Fitting a minibinder to a WhiB family regulator

A protein surface that mixes oily and charged side chains asks two things of a binder. It has to cover the nonpolar groups, and it has to leave the neighbouring charges either a partner or access to water. This site on a WhiB family transcriptional regulator from Corynebacterium posed that problem: leucine, isoleucine and valine shared a helix with glutamate, arginine and histidine, and the surrounding loops were similarly mixed.

The target sequence was: MDLRVTPGELEELRLIRAVHAALADGLCATGDASPHLWDAAVAGEPRKAVERRYAQAIAICEQCPVRQLCHGLAEALPETSGVWGGEVYEDPTKRAYQSRKTVDGRQRKARLRLKVLVRQRVACDVT

The starting design, an 84-residue minibinder, was: SLLSPYLESHFFRVLLKRYSKILDRIVERNPNNVVFYIKEYYLFLMGREPSEKILQKIIDRVKKEWKPGENEIIRRIVEEVILQ

A model of the two together, with the target as the first chain:
Amino acid sequence: MDLRVTPGELEELRLIRAVHAALADGLCATGDASPHLWDAAVAGEPRKAVERRYAQAIAICEQCPVRQLCHGLAEALPETSGVWGGEVYEDPTKRAYQSRKTVDGRQRKARLRLKVLVRQRVACDVT
Amino acid sequence: SLLSPYLESHFFRVLLKRYSKILDRIVERNPNNVVFYIKEYYLFLMGREPSEKILQKIIDRVKKEWKPGENEIIRRIVEEVILQ
Repeated sequence: MDLRVTPGELEELRLIRAVHAALADGLCATGDASPHLWDAAVAGEPRKAVERRYAQAIAICEQCPVRQLCHGLAEALPETSGVWGGEVYEDPTKRAYQSRKTVDGRQRKARLRLKVLVRQRVACDVT
Repeated sequence: SLLSPYLESHFFRVLLKRYSKILDRIVERNPNNVVFYIKEYYLFLMGREPSEKILQKIIDRVKKEWKPGENEIIRRIVEEVILQ
């Protein structure tokens, strides 16, 4: 293995794989519903059509066994949009201005919470 | 499985994008990391490491088609081999 890969890079890759493996059990991944239901609004899409499909996605998320993990991921990411863990995240380009310090603090707290949720899920799977 | 509708979800797209950006930086820093890139990208998609036969097939195609700065080619090749 090339020793030029940093320990921090290895740790981040492992975290992403663990979250990815856990989210593969989500109802959006295992069910019959179109993945598009969760997507952010696209240009030209009628508002009522977006609201209707978001309502369907949210209803599915409320029954999802990985809802908390999905929500935690969305909170930890800098530019999320669409439906995540049963909540609607608006397009980042349309969000009201927020200071960089406030955003960084919120994301750091959310990232710590995400690590806890991933560890809890891995512990359950081992048993 | 990893070949399910999940691969079309925005969750997968976001995680894949973030994973790929890390791998891109690793190979941009040193192109000798390309085999590491291949193994990690395959591991992400499949949940397991590639066999030596599969790995060699991917490496052979990457040697022919990939140039530094065109890392989407690595990802395309891995994806094509997985779907065969």

All structures and binding effects described here were computed, and none was measured. The binder laid its first helix along the site, supported by its second helix and nearby loops. Each variant made one edit to the parent, meaning the best design up to that point.

Making E8D in the binder left predicted binding where it was. E8 sat in the loop before the first helix and rested against target P35. Aspartate kept the negative charge but, being one carbon shorter, only grazed the proline. A few packing contacts elsewhere also dropped out, at no evident cost. The starting design remained the parent.

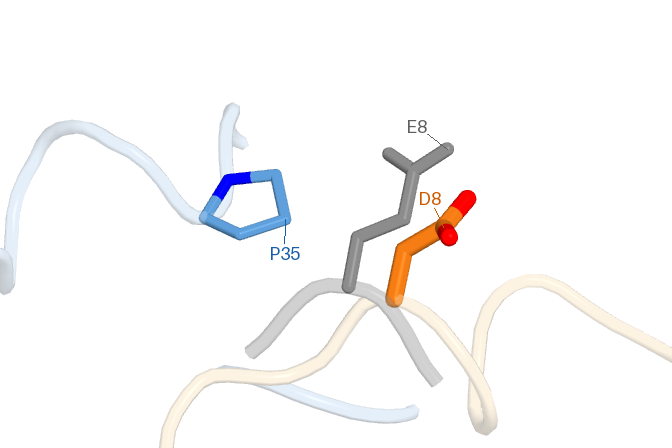
Binder edit E8D beside target P35, with the old side chain in gray, the new one in orange and the target in blue. In every panel, a dashed line is a polar contact in that particular model; the text follows the consensus of the predictions, so the two can differ.

With I26Y in place, the target was predicted to be engaged about as well as by the parent. I26, on the first helix, lay against target V5 and E9. Tyrosine kept both and reached target L13 too, while binder R25 gained a salt bridge to target E9. Binder F36 lost target V5, however, and binder V14 lost target L77, so gains and losses may have cancelled. The edit was not kept.

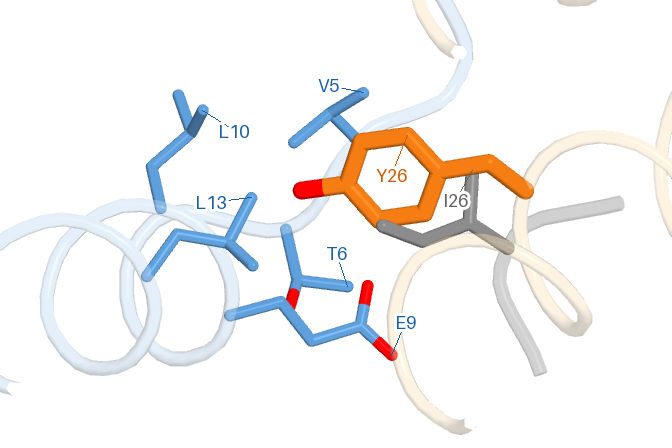
Binder edit I26Y with target V5, T6, E9, L10 and L13.

The F12W variant was expected to bind more tightly than the parent. At this first-helix position, both aromatic side chains leaned on target H20. The differences lay nearby: binder S9 and F11 gained contact with target A29, while F11 left target C70 and binder Y6 lost its hydrogen bond to target H20 and its contact with L23. The larger ring may have reseated this end of the binder, though the contacts gave no clear reason for the gain. This variant became the parent.

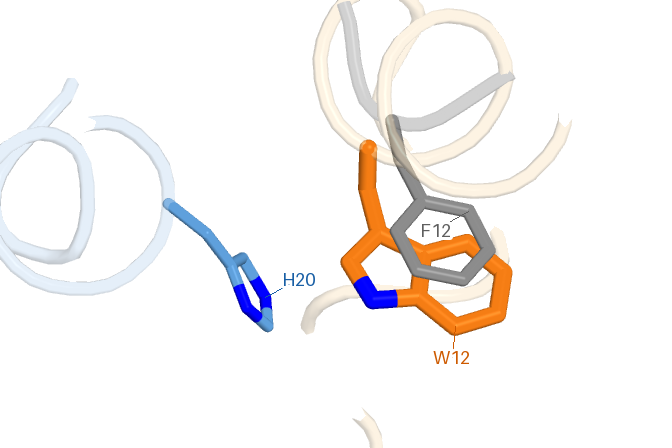
Binder edit F12W next to target H20.

R29Y on the binder sent predicted binding down relative to the parent. From the end of the first helix, R29 had made a salt bridge with target E9 and a hydrogen bond to the backbone of target R4. Tyrosine found no lasting contact. Arginine's long, positively charged side chain can serve a carboxylate and a backbone carbonyl at once, and losing both probably explained the drop. R29 stayed.

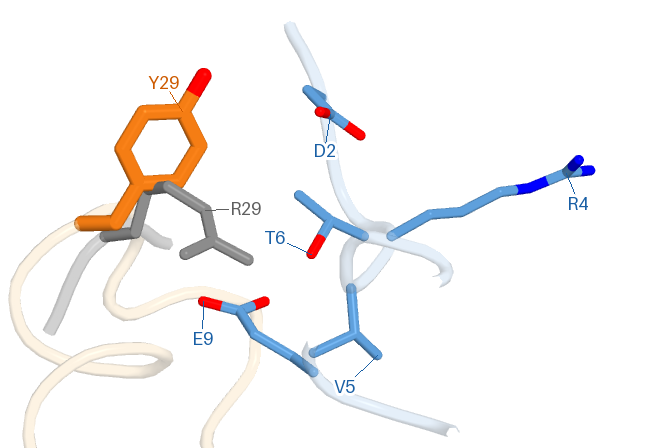
Binder edit R29Y with target D2, R4, V5, T6 and E9.

When Y19Q was made in the binder, computed binding stayed put. Y19, midway along the first helix, had covered target L13, I16 and R17 and formed a hydrogen bond to R17. Glutamine held on to I16 alone. The contacts did not explain why so much could be given up without a penalty. The parent kept its tyrosine.

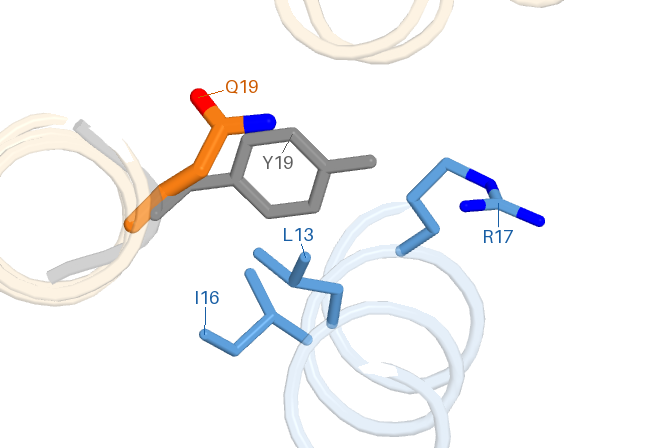
Binder edit Y19Q facing target L13, I16 and R17.

With I26M in place, the modelled binder engaged the target less well than the parent did. Methionine retained the contacts with target V5 and E9 and added L13, and binder N33 gained a hydrogen bond to the backbone of target R4. Tyrosine had touched the same residues without harm, so extra reach was an unlikely culprit. One possibility was the cost of holding a flexible methionine still. The edit was dropped.

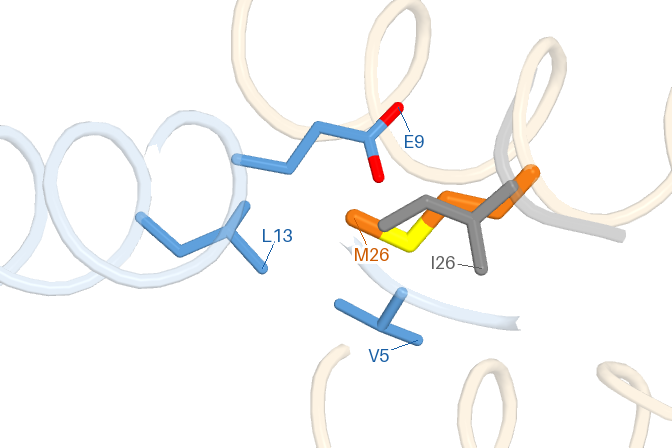
Binder edit I26M with target V5, E9 and L13.

The E8D variant, now built on the parent carrying W12, was expected to bind about as well as that parent. The shorter acid again drew back from target P35, this time with no changes elsewhere. This suggested that the loop's contact with the proline contributed little, and E8 was left in place.

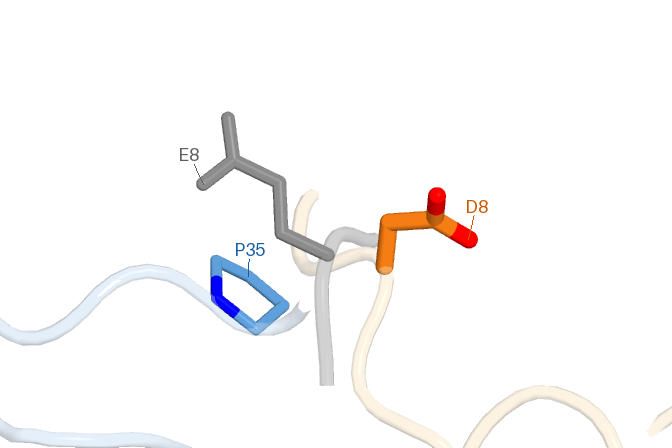
Binder edit E8D near target P35.

V14I on the binder lowered predicted binding against the parent. Valine and the larger isoleucine both sat against target L77 and W84 from the first helix. Around them, the contact changes that had accompanied F12W were reversed: binder S9 and F11 lost target A29, and binder Y6 and F11 recovered their earlier contacts. The extra carbon may have nudged the binder back toward its former seating. V14 was retained.

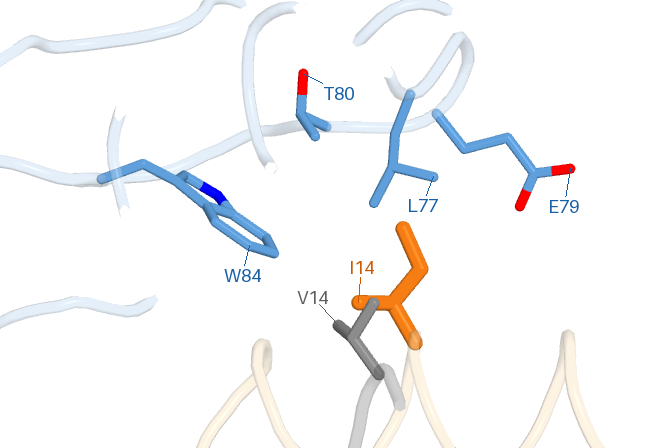
Binder edit V14I with target L77, E79, T80 and W84.

Making W12G in the binder raised predicted binding. Removing the side chain left only a glancing contact with target H20, but binder H10 gained hydrogen bonds to target D39 and W84. Binder R18 and I22 each lost some packing. Since tryptophan had beaten phenylalanine and glycine now beat tryptophan, no simple size rule fitted. Position 12 may have mattered mainly through how its neighbours settled, enough here to outweigh glycine's usual cost in a helix. The G12 variant became the parent.

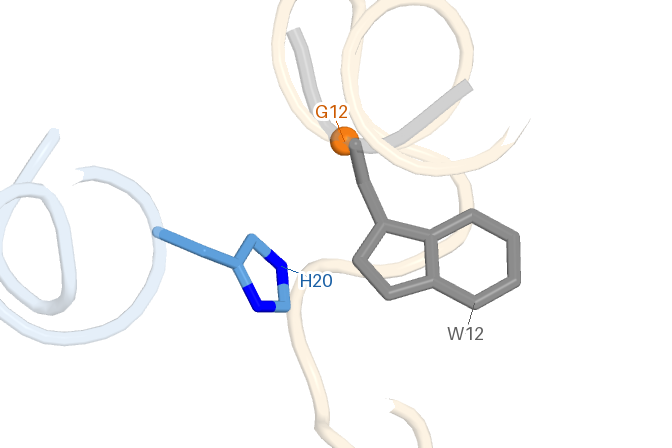
Binder edit W12G beside target H20.

With F36V in place, predicted engagement matched the parent's. F36, on the second helix, had spanned a nonpolar patch formed by target V5, L10 and L13, of which valine reached only V5. At the far end of the interface, binder L7 picked up target H20 and binder S9 picked up target C28. Either these compensated or full coverage of the patch was unnecessary. The parent was unchanged.

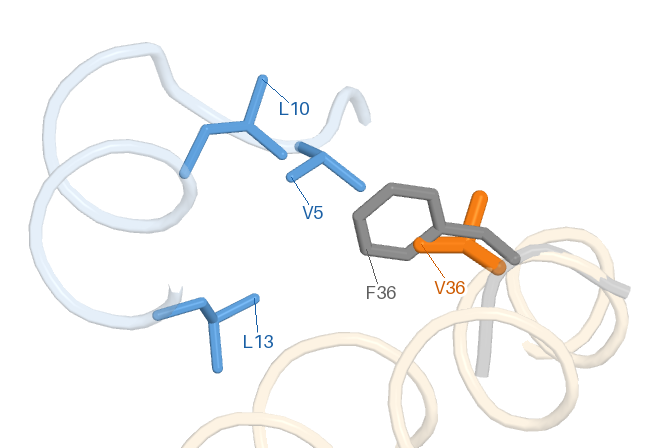
Binder edit F36V with target V5, L10 and L13.

The E40D variant was expected to bind less tightly than the parent. E40 reached from the second helix to form a salt bridge with target R17 while lying against target L13. Aspartate preserved the salt bridge but lost the leucine, and added packing by binder L15 and R18 did not rescue it. Glutamate's extra carbon probably provided useful nonpolar contact, a better approach to the arginine, or both. E40 stayed.

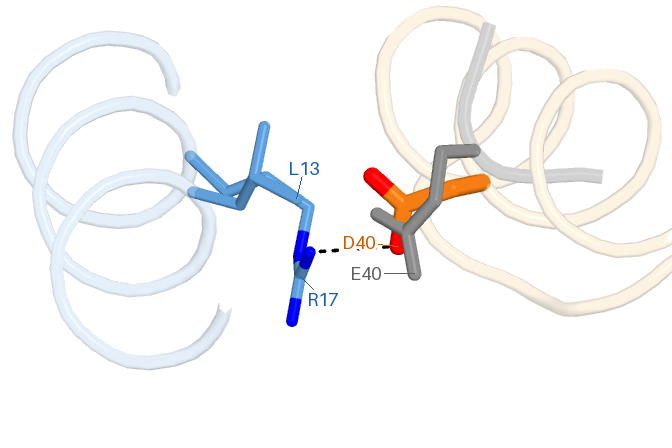
Binder edit E40D facing target L13 and R17.

P5L on the binder left computed binding flat against the parent. P5, in the loop ahead of the first helix, had only brushed target A29, and leucine made fuller contact. An alanine at the edge of a site offers little surface to bury, which may be why this brought no benefit. The edit was not carried forward.

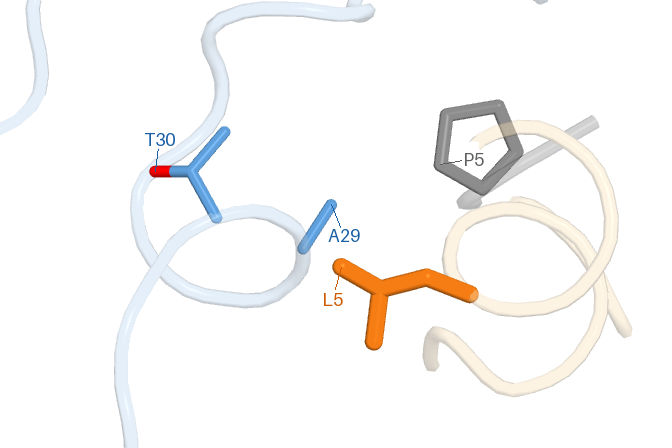
Binder edit P5L near target A29 and T30.

When F36L was made in the binder, predicted binding held steady. Although longer than valine, leucine likewise kept target V5 and lost the ring's contacts with L10 and L13. No new contacts appeared elsewhere this time, strengthening the inference that a smaller nonpolar residue sufficed at this second-helix position. The parent kept F36.

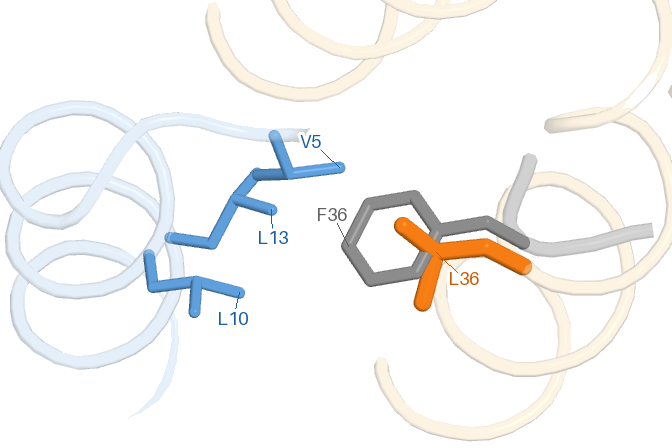
Binder edit F36L alongside target V5, L10 and L13.

With R18L in place, the target was predicted to be held about as well as by the parent. R18, on the first helix, had paired with target E12 and lain against I16. Leucine gave up the salt bridge and only skimmed target I16 and L77, while binder S9 gained target C28 and binder L15 gained target V19. A salt bridge must repay the cost of stripping water from both charges, so this one may have had little net value. The edit was not adopted.

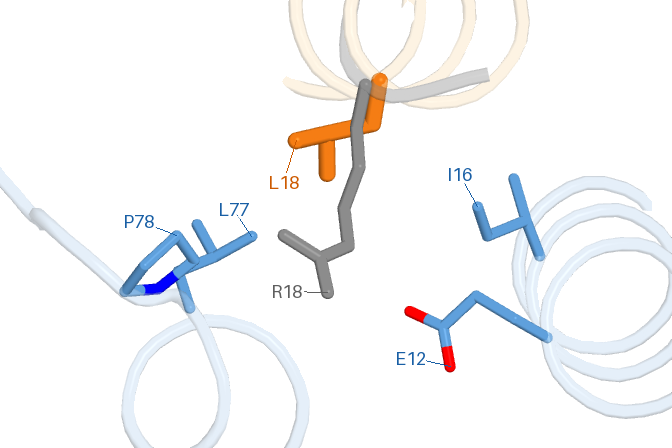
Binder edit R18L with target E12, I16, L77 and P78.

The Y6A variant was expected to bind more tightly than the parent. In the loop before the first helix, Y6 had rested on target A24 and A29, whereas alanine made only faint contact with these and H20. Other binder residues closed in: L7 on target H20, S9 on target C28 and F44 on target I16. Binder H10 lost its hydrogen bond to the backbone of target V83. Removing the bulky ring plausibly let the surrounding residues fit better. This variant, carrying A6 and G12, became the parent.

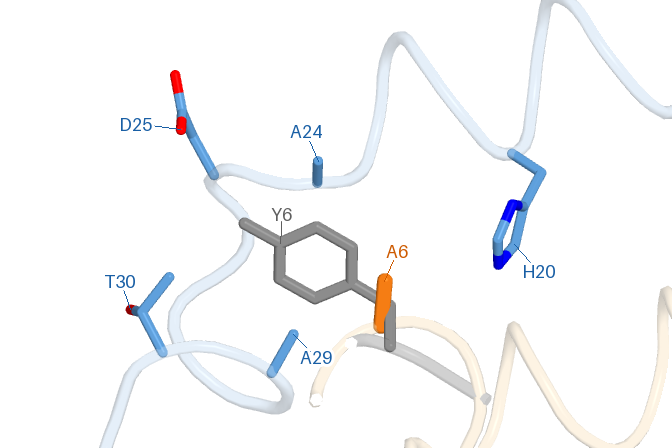
Binder edit Y6A with target H20, A24, D25, A29 and T30.

N30I on the binder kept predicted binding level with the parent. N30, in the loop after the first helix, touched target L3, and isoleucine extended that contact to R4. Elsewhere, binder H10 traded its hydrogen bonds to target D39 and W84 for contact with C28, and binder V14 regained target L77. The exchange appeared roughly even, and N30 stayed.

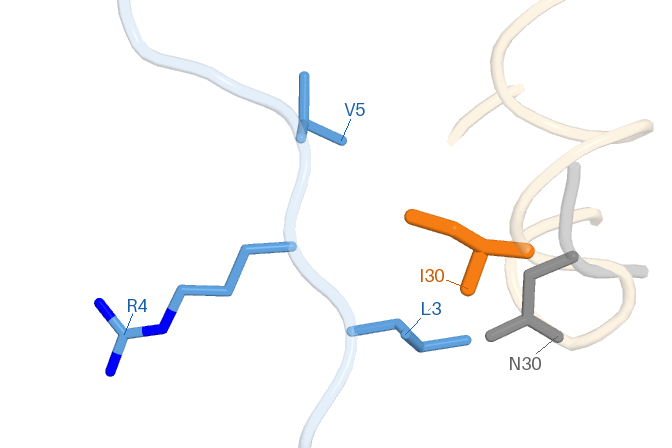
Binder edit N30I beside target L3, R4 and V5.

Making V14I in the parent carrying A6 and G12 left computed binding about the same. Both side chains contacted only target W84 here. Binder A6 settled against target A24, and binder H10 again swapped its hydrogen bonds for contact with target C28. The same edit had hurt the parent carrying Y6 and W12, so its effect seemed to depend on its surroundings. It was not kept.

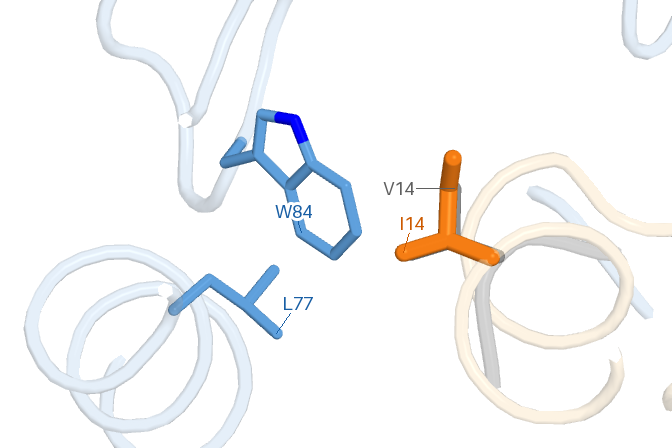
Binder edit V14I next to target L77 and W84.

With R13K in place, the modelled binder engaged the target as well as the parent did. Lysine preserved the salt bridge from this first-helix position to target D39, suggesting that either positive side chain could serve. Binder H10 lost its hydrogen bonds to target D39 and W84, once more without a penalty, which cautioned against crediting them alone for the gain from W12G. The parent was retained.

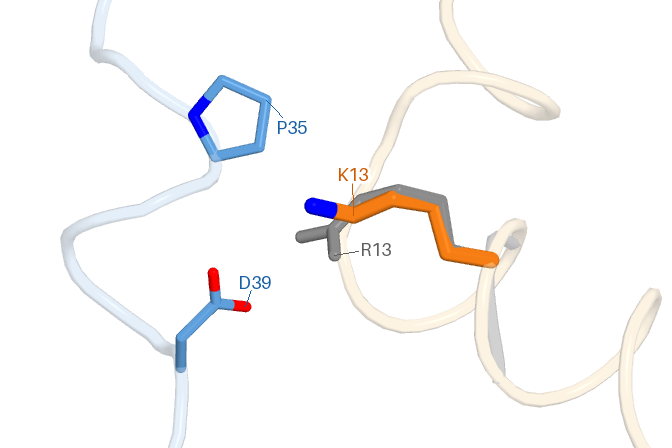
Binder edit R13K with target P35 and D39.

The best design overall was the Y6A variant: SLLSPALESHFGRVLLKRYSKILDRIVERNPNNVVFYIKEYYLFLMGREPSEKILQKIIDRVKKEWKPGENEIIRRIVEEVILQ

It differed from the start by Y6A and F12G, the latter reached by way of tryptophan. Its predicted binding was far better than that of the starting design, and its interface was modelled with confidence.

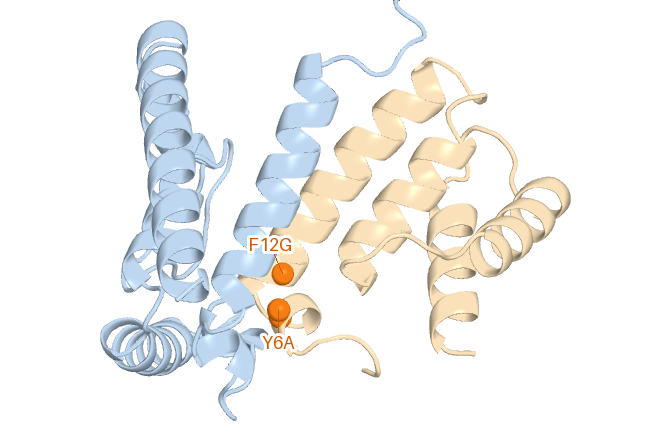
The whole final complex, with the target in pale blue, the binder in pale orange and the changed positions, Y6A and F12G, as orange spheres.

Taken together, the predictions favoured a binder that ran a nonpolar helical face along this target. Binder H10, F11 and V14 gathered around target W84, while L15, Y19, I22, L23 and I26 followed the target from H20 past I16 and L13 to V5. Binder F36, L43 and F44 added cover from the second helix. Several of these positions were never edited, so the case for their aromatic or aliphatic side chains rested on modelled contacts alone.

The clearest polar preferences were for arginine at binder position 29, meeting target E9 and the R4 backbone, and glutamate at 40, long enough to touch target L13 while pairing with R17. Other binder positions were more forgiving when edited singly: 13 accepted lysine, 18 leucine, 19 glutamine, 26 tyrosine, and 36 valine or leucine. Near target H20 and A29, the predictions favoured alanine over tyrosine at binder position 6, and glycine over either aromatic residue tried at 12.

The choices to avoid in the binder were tyrosine at 29, aspartate at 40 and methionine at 26, and valine was safer than isoleucine at 14. Extra nonpolar contact from loop positions 5 and 30 brought no predicted gain, so touching more of this target was not by itself enough to make a better design.